User: The target is an importin subunit alpha-1b-like protein from Nicotiana, possibly just one domain, and the design is a 73-residue minibinder.

Target sequence: MQREATRILSKIFKSKLDLPSEQVISAVYSLLELLRSNDDEVLTNVCYALSYCIDGIYGIIQHHDNFSLIYDRLVGLLRHESCSVIIPVLKIVVGIVEREASWYCKFNPADLGCLVTLLDNHNEDGDVVNDICSIICGVVSCGNMEVLGGYLLHRGSV

Starting binder: MEEKEEIKEEKKKLRKERREIARIFLLLLIAAYSSKDPEEARELLIKRILEEFQAKEKFIEELEEKVDKKEKK

This is the structural model for those sequences.
């Protein structure tokens, strides 16, 4: 049942149909709970559904009481064995990072190591590379030293 | 026909270069995060690495746009 329901939701969100806001909110909360699933097809459908509507659901995710747990689960799914899960998860993480600067400071060395592994395993996938570059560009405020935009010997970059 | 193939090869080289740059900067970030330096010095180094990465990404993006314009001719 979860496989069929999540597959249908993925297609609905992909199509960008106008749904009542209350139904969208309810569906998003259900999809977020299903991120804990051990079924690769369910995870794939859930992650694609979320990736198709990140613009509309960011507010829901941002204000969720368990947001840090949701974010940790999403980053953890970047270590999944199936690229069918990894690819949409990357797009969700990019969507969050691009919208909320303070969140990209939550990437630790292990998460960065995971991104290196993804680059090595998906070397021919231009979308994966683009998404990882977007994540790297979003990690700036972990230093929270906006302070020095070029001040600390930055000129060597060119 | 040969011009189109040359454009495809140029795009492939740019994607490969972008991947290698991303990989190098991720490794630099990992090293900076893992350093024994004081937290404040570590944060400054990380910020410098990220700003340098952004500059290189901007340069590559400009090259990709030039190649895309050639393809549309």
């Amino acid at each position: 049942m979860q496989r069929e329901a999540t597959r249908i939701l993925s297609k609905i969100f992909k199509s960008k149909l106008d749904l009542p806001s209350e139904q969208v909110i309810s569906a998003v909360y259900s999809l977020l709970e299903l991120l804990r699933s051990n079924d690769d097809e369910v995870l794939t459908n859930v992650c694609y559904a979320l990736s198709y509507c990140i613009d509309g659901i960011y507010g829901i995710i941002q204000h969720h009481d368990n947001f840090s747990l949701i974010y940790d689960r999403l980053v953890g799914l970047l270590r999944h064995e199936s690229c069918s899960v990894i690819i949409p998860v990357l797009k969700i993480v990019v969507g969050i990072v691009e919208r909320e600067a303070s969140w990209y400071c939550k990437f630790n060395p292990a998460d960065l190591g995971c991104l290196v592994t993804l680059l090595d395993n998906h070397n021919e996938d231009g979308d994966v590379v683009n998404d990882i570059c977007s994540i790297i560009c979003g990690v700036v405020s972990c230093g929270n030293m906006e302070v020095l935009g070029g001040y600390l010997l930055h000129r060597g970059s060119v | 026909m040969e011009e189109k193939e040359e454009i495809k090869e140029e795009k492939k080289k740019l994607r490969k270069e972008r991947r290698e740059i991303a990989r190098i900067f991720l490794l630099l970030l990992i090293a900076a995060y893992s350093s024994k330096d004081p937290e404040e010095a570590r944060e400054l180094l990380i910020k410098r690495i990220l700003e340098e990465f952004q500059a290189k990404e901007k340069f590559i993006e400009e090259l990709e746009e030039k190649v895309d314009k050639k393809e549309k001719k």

Where do they meet?

Reply: Two binder helices lie against a largely helical target surface, with hydrophobic Leu112, Val116, Ile136 and Val140 flanked by polar Asp120, Asn123 and Asn130. All structures and binding changes here are computational predictions, not measurements. Each trial alters the binder and is compared with the baseline, the best design so far.

User: How does lysine in place of Arg18, with aspartate in place of Gln54, change affinity?

Reply: It is predicted to fall sharply. Arg18 lies against the target's Val129 and Cys133 and hydrogen-bonds to Asn130, while Gln54 grazes Cys137 and Val140. The variant has no reliable placement, so neither replacement can be singled out.

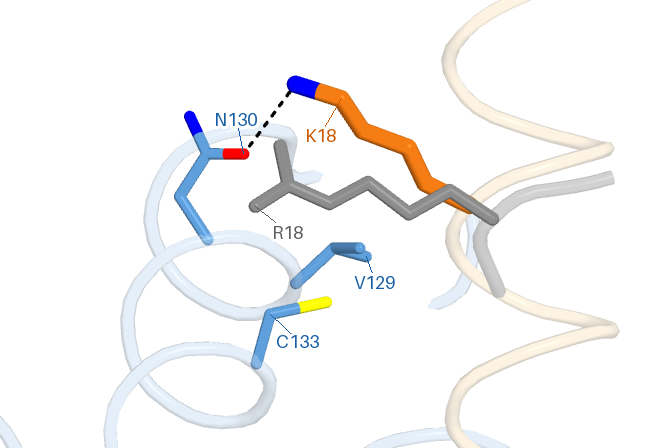
Lysine in place of Arg18 near target Val129, Asn130 and Cys133, with old side chains gray, new ones orange and target residues blue. Throughout, dashed lines are the polar contacts of just the one model drawn; the text counts only contacts that most of the models share.

User: What is your verdict on methionine in place of Leu27 and isoleucine in place of Leu29?

Reply: A large predicted hindrance. On the first helix, Leu27 only brushes the target's Val116, and Leu29 its Leu112 and Ile136. Such light contacts don't explain why the model can no longer place the binder confidently.

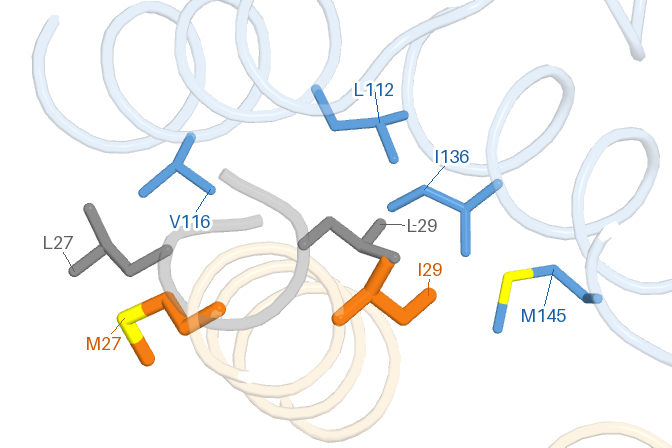
The replacements at 27 and 29, with target Leu112, Val116, Ile136 and Met145.

User: What happens with leucine in place of Tyr33 and alanine in place of Glu57?

Reply: Predicted binding deteriorates badly, and the pose becomes uncertain. Tyr33 covers the target's Pro109 and Leu112, and Glu57 meets Cys133. Both replacements are shorter and may fall short of those partners.

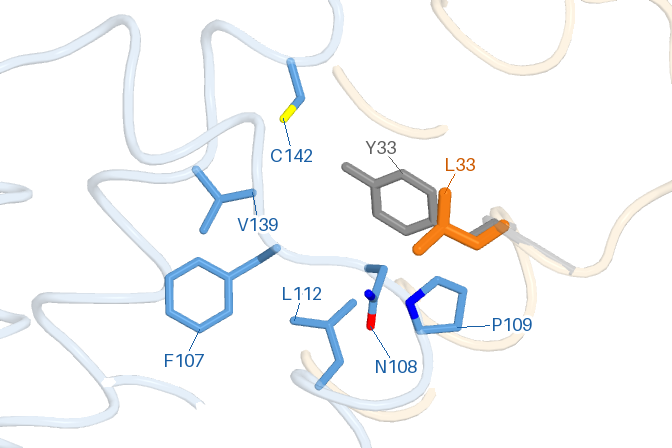
Leucine in place of Tyr33, overlaid on the baseline pose near target Pro109 and Leu112.

User: How do tyrosine in place of Glu43 and asparagine in place of Leu50 affect affinity?

Reply: They probably lower it, in a model that finds no dependable pose. Glu43 has no steady partner, but Leu50, on the second helix, sits against the target's Ile136, Val139 and Val140. A polar amide plausibly suits that greasy patch poorly.

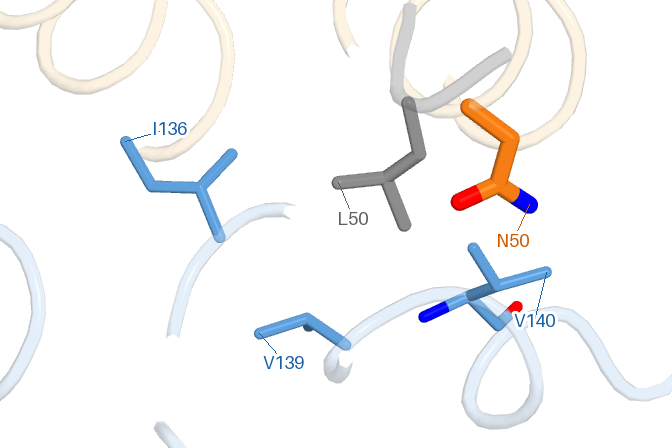
Asparagine in place of Leu50, overlaid on the baseline pose near target Ile136, Val139 and Val140.

User: Do histidine in place of Glu51 and arginine in place of Phe53 help or hinder?

Reply: They are predicted to hinder greatly, leaving the placement unresolved. Glu51 makes no lasting contact, whereas Phe53 rests on the target's Cys133, Ile136 and Cys137. Burying a charge there could be costly.

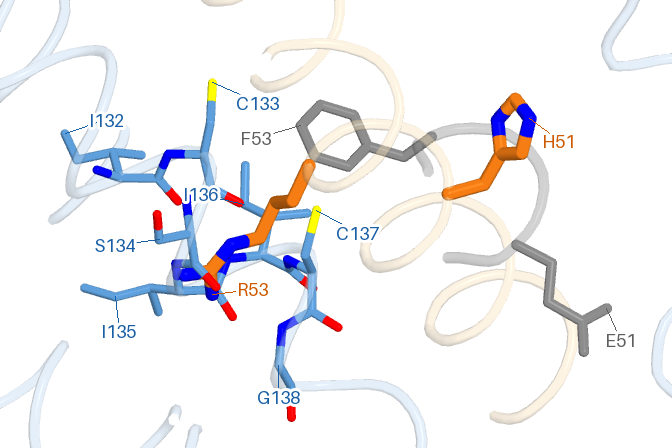
The replacements at 51 and 53, overlaid on the baseline pose near target Cys133, Ile136 and Cys137.

User: What happens with isoleucine in place of Arg15 and alanine in place of Glu51?

Reply: Predicted binding improves, and this becomes the baseline. Neither old residue holds the target steadily. The pose shifts and Ile15 settles against the target's Gly126, while Ala51 stays unengaged. Glycine leaves backbone exposed for a nonpolar group to cover, which may contribute.

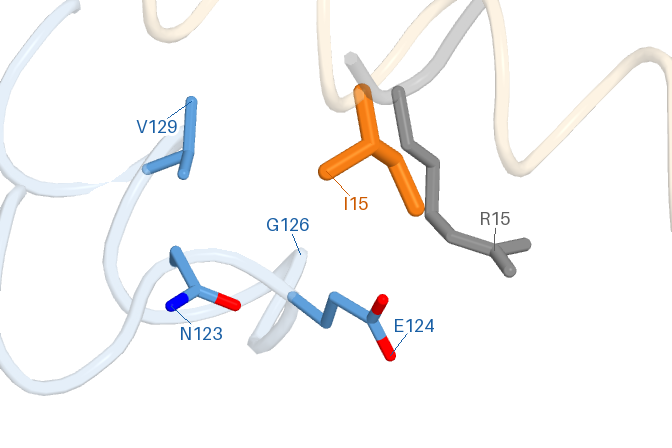
Isoleucine in place of Arg15, with target Asn123, Glu124, Gly126 and Val129.

User: How do arginine in place of Lys16 and alanine in place of Arg19 change affinity?

Reply: They are predicted to raise it, and both are kept. Unlike the lysine, Arg16 forms a salt bridge with the target's Glu124. Ala19 gives up contact with Leu119 and a hydrogen bond to Asn123's backbone, but still touches Asn123 and Val129. The binder's Ile15 also gains Glu124 and Val129, suggesting a closer fit.

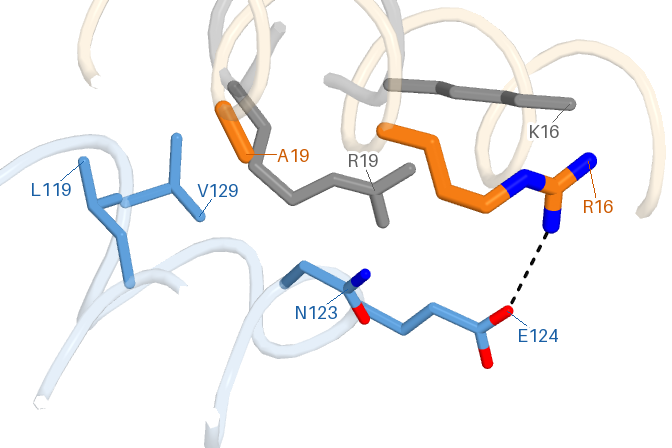
The replacements at 16 and 19, with target Leu119, Asn123, Glu124 and Val129.

User: Your verdict on lysine in place of Leu44 and phenylalanine in place of Leu50?

Reply: A predicted help, so both join the baseline. Position 44 stays clear of the target. As the pose shifts, position 50 trades the target's Ile136 and Val139 for Cys137 and Val140, and binder Phe25 gains Ile136 and Val140. Broader hydrophobic coverage may outweigh the packing lost at binder Arg18 and Lys47.

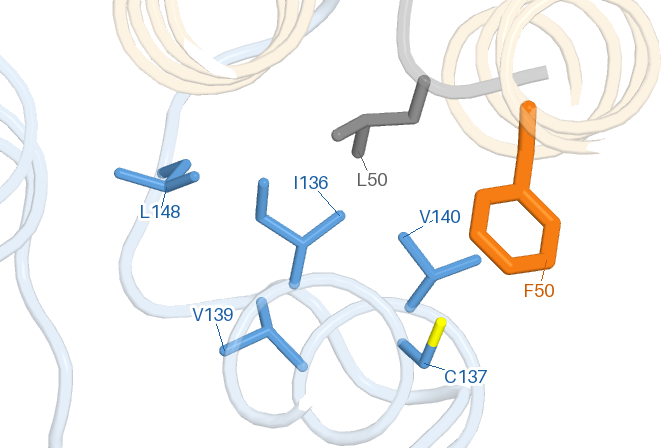
Phenylalanine in place of Leu50, with target Ile136, Cys137, Val139 and Val140.

User: What happens with lysine in place of Ala19 and alanine in place of Lys47?

Reply: Predicted binding deteriorates sharply. Lys19 reaches the target's Leu119 and makes a salt bridge with Asp120, but both it and binder Arg16 lose their packing against Asn123. Position 47 has no steady partner either way. The longer side chain may disturb the fit beside Arg16.

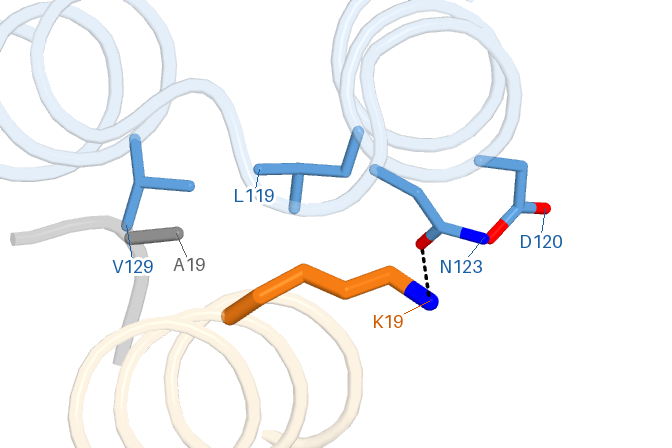
Lysine in place of Ala19, with target Leu119, Asp120, Asn123 and Val129.

User: How do isoleucine in place of Leu29 and tyrosine in place of Ala32 affect affinity?

Reply: The prediction is that they lower it. Ile29 retains the target's Leu112 and Val140, and both new residues reach Met145. However, the pose shifts, drawing binder Phe25 and Phe50 off Val140, and Phe50 off Cys137. New contacts farther along the target, including a salt bridge to Arg155, apparently don't compensate.

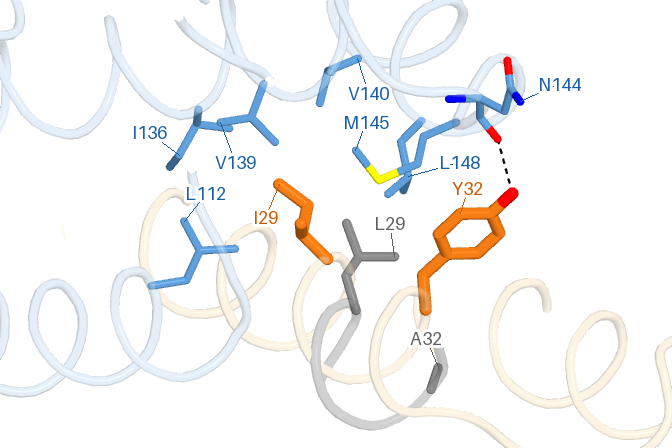
The replacements at 29 and 32 near target Leu112, Val140 and Met145, with the old binder overlaid on the new pose.

User: Are threonine in place of Asp37 and glutamate in place of Pro38 a help or a hindrance?

Reply: Neither, really, as predicted, so the baseline stands. Both sit in the loop between the binder's helices, without steady target contact before or after.

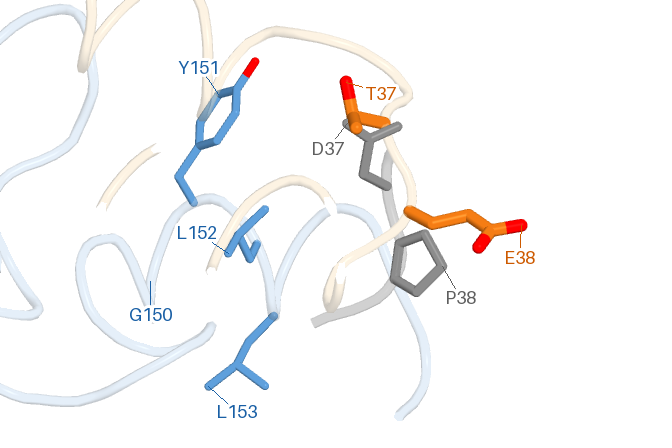
The replacements at 37 and 38, with target Gly150, Tyr151, Leu152 and Leu153.

User: What happens with isoleucine in place of Ala31 and proline in place of Ala32?

Reply: Modelled binding deteriorates greatly. Neither position engages the target, yet the pose moves: binder Phe25 and Phe50 lose the target's Val140, and Leu27 loses Val116. Proline cannot donate a backbone hydrogen bond and may distort the first helix.

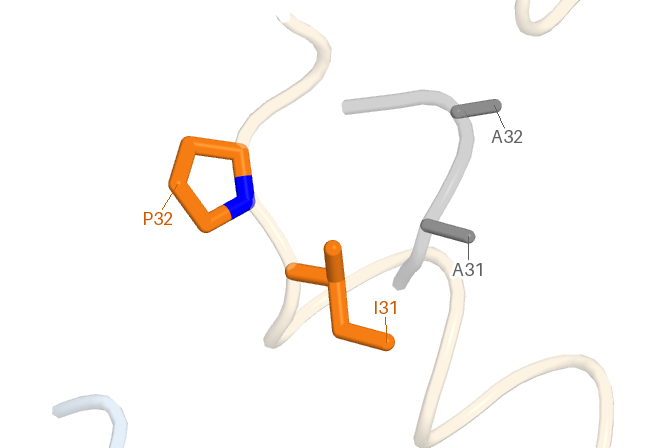
The replacements at 31 and 32, with the old binder overlaid on the new pose.

User: How do glutamate in place of Lys36 and glutamine in place of Arg42 change affinity?

Reply: Computed affinity drops. Loop position 36 remains unengaged, and position 42 swaps a glancing contact with the target's Tyr151 for equally faint ones with Leu148 and Leu152. The pose shifts, but the contacts offer no clear explanation.

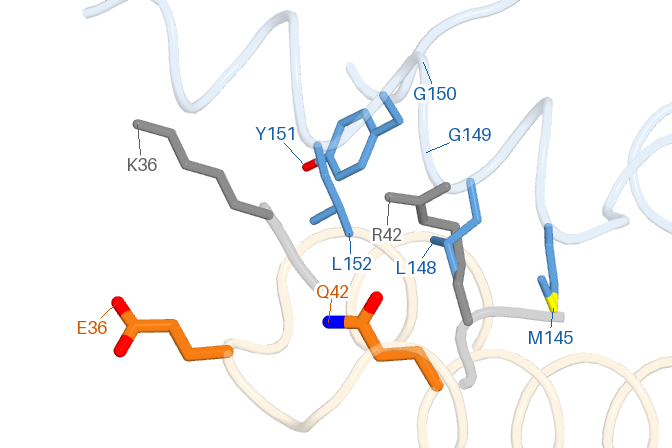
The replacements at 36 and 42, with target Leu148, Tyr151 and Leu152.

User: Your verdict on arginine in place of Lys12 and leucine in place of Arg48?

Reply: A predicted hindrance. Either residue at 12 just skims the target's Glu124, and position 48 has no steady partner. The binder shifts, for reasons these contacts don't reveal.

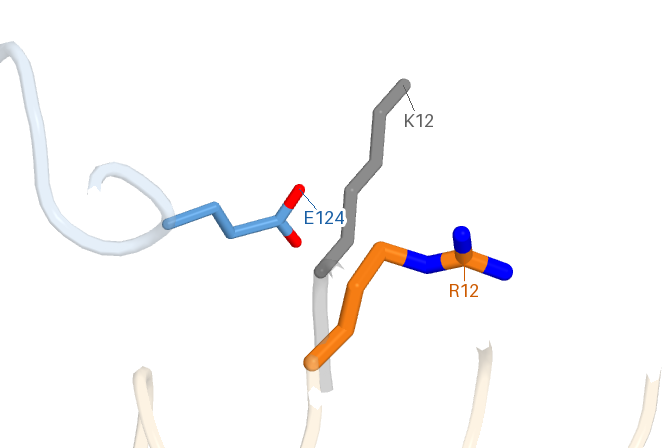
Arginine in place of Lys12, with target Glu124.

User: What happens with asparagine in place of Arg16 and methionine in place of Ala31?

Reply: Predicted binding deteriorates severely, with no trustworthy pose. Ala31 is unengaged, but Arg16 lies along the target's Asn123 and Glu124, with a backbone hydrogen bond to the former and a salt bridge to the latter. Short, neutral asparagine cannot make that bridge, which may be part of the cost.

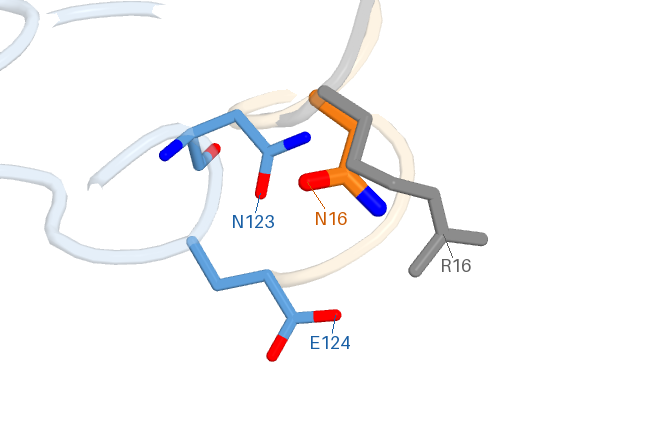
Asparagine in place of Arg16, with target Asn123 and Glu124.

User: How do lysine in place of Arg18 and methionine in place of Tyr33 affect affinity?

Reply: They are predicted to raise it, giving a new baseline. Lys18 preserves the hydrogen bond to the target's Asn130 and adds Val129 and Cys133. Tyr33 now lies by Leu148, whereas flexible Met33 returns to Pro109 and Leu112. Binder Glu43 also gains Met145, and Glu57 gains Cys133. Lys18's earlier poor showing may therefore reflect its partner replacement or the different baseline.

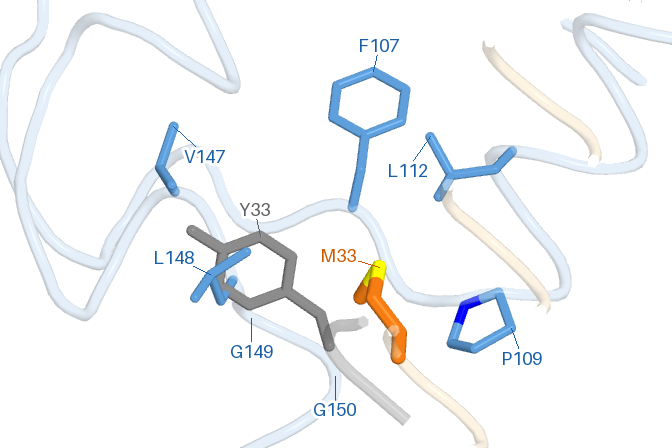
Methionine in place of Tyr33, with target Pro109, Leu112 and Leu148.

User: Do lysine in place of Ala19 and asparagine in place of Glu43 help or hinder?

Reply: They hinder, by prediction. Lys19 again bridges to the target's Asp120, but binder Arg16 loses its packing against Asn123, and Ile15 loses Val129. Asn43 also gives up Met145 and merely grazes Leu148 and Leu152, so either replacement could contribute.

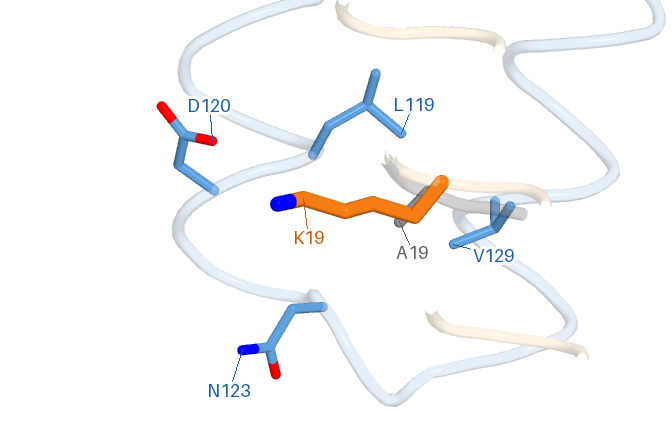
Lysine in place of Ala19, with target Leu119, Asp120, Asn123 and Val129.

User: What happens when lysine in place of Ala19 comes with glutamate in place of Ser34?

Reply: Predicted binding deteriorates. Glu34 meets the target's Pro109 more fully than serine does, and Lys19 bridges to Asp120, yet binder Arg16 again slips from Asn123. That loss accompanies every Lys19 variant, suggesting crowding, although lysine is never tested alone.

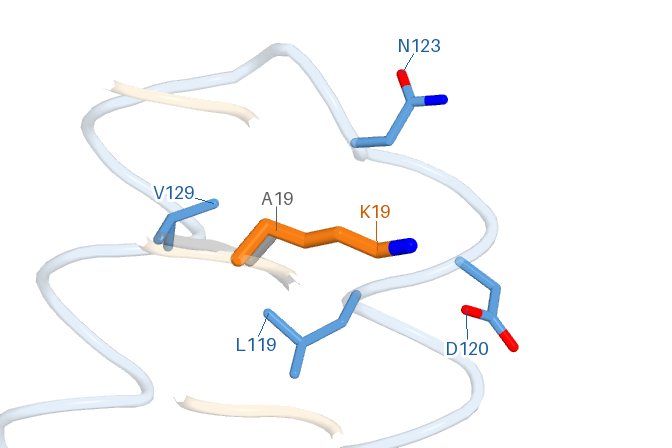
Lysine in place of Ala19, shown beside target Leu119, Asp120, Asn123 and Val129.

User: How do glutamate in place of Leu45 and alanine in place of Lys47 change affinity?

Reply: Predicted affinity is about unchanged, and neither is kept. Both second-helix positions stay unengaged, though binder Ala22 gains the target's Leu119. Ala47 seems tolerated, which points further toward Lys19 in their earlier pairing.

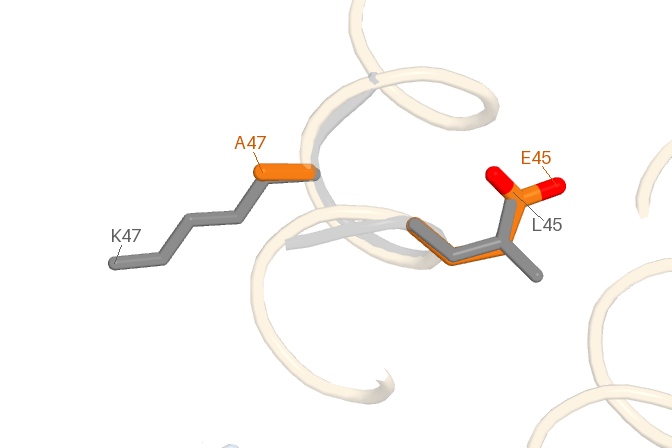
The replacements at 45 and 47, with no target residue close enough to draw.

User: Which design is best overall?

Reply: The baseline carrying Ile15, Arg16, Lys18, Ala19, Met33, Lys44, Phe50 and Ala51. It has a confidently modelled interface and is predicted to bind far better than the start.

Its sequence: MEEKEEIKEEKKKLIREKAEIARIFLLLLIAAMSSKDPEEAREKLIKRIFAEFQAKEKFIEELEEKVDKKEKK

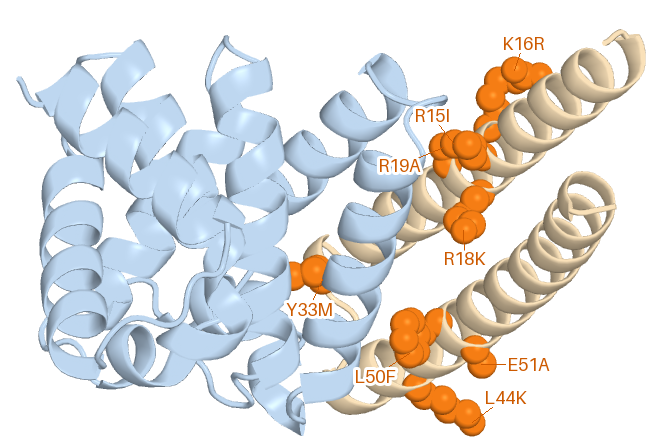
The final complex, with the target pale blue, the binder pale orange and side chains that differ from the start as orange spheres.

User: What does this target want from a binder?

Reply: The predictions favor a hydrophobic core with polar anchors, though paired replacements leave individual credit uncertain. Binder Phe25, Phe50 and Phe53 cover the target's patch around Cys133, Ile136, Cys137 and Val140. Binder Leu26, Leu27, Leu29, Ile30 and Met33 supply nonpolar side chains for the stretch from Pro109 to Val116.

At the polar end, they favor isoleucine at binder position 15 over the target's Gly126 and Val129, a small residue at 19, Arg16 and Arg23 paired with the target's Glu124 and Asp120, and Lys18 hydrogen-bonding to Asn130.

They disfavor polar or charged residues at binder positions 50 and 53, a short neutral residue at 16, proline within the first helix, and lysine at 19 despite its salt bridge. New contacts appear worthwhile only when the existing fit around the target's Asn123 and Val140 survives.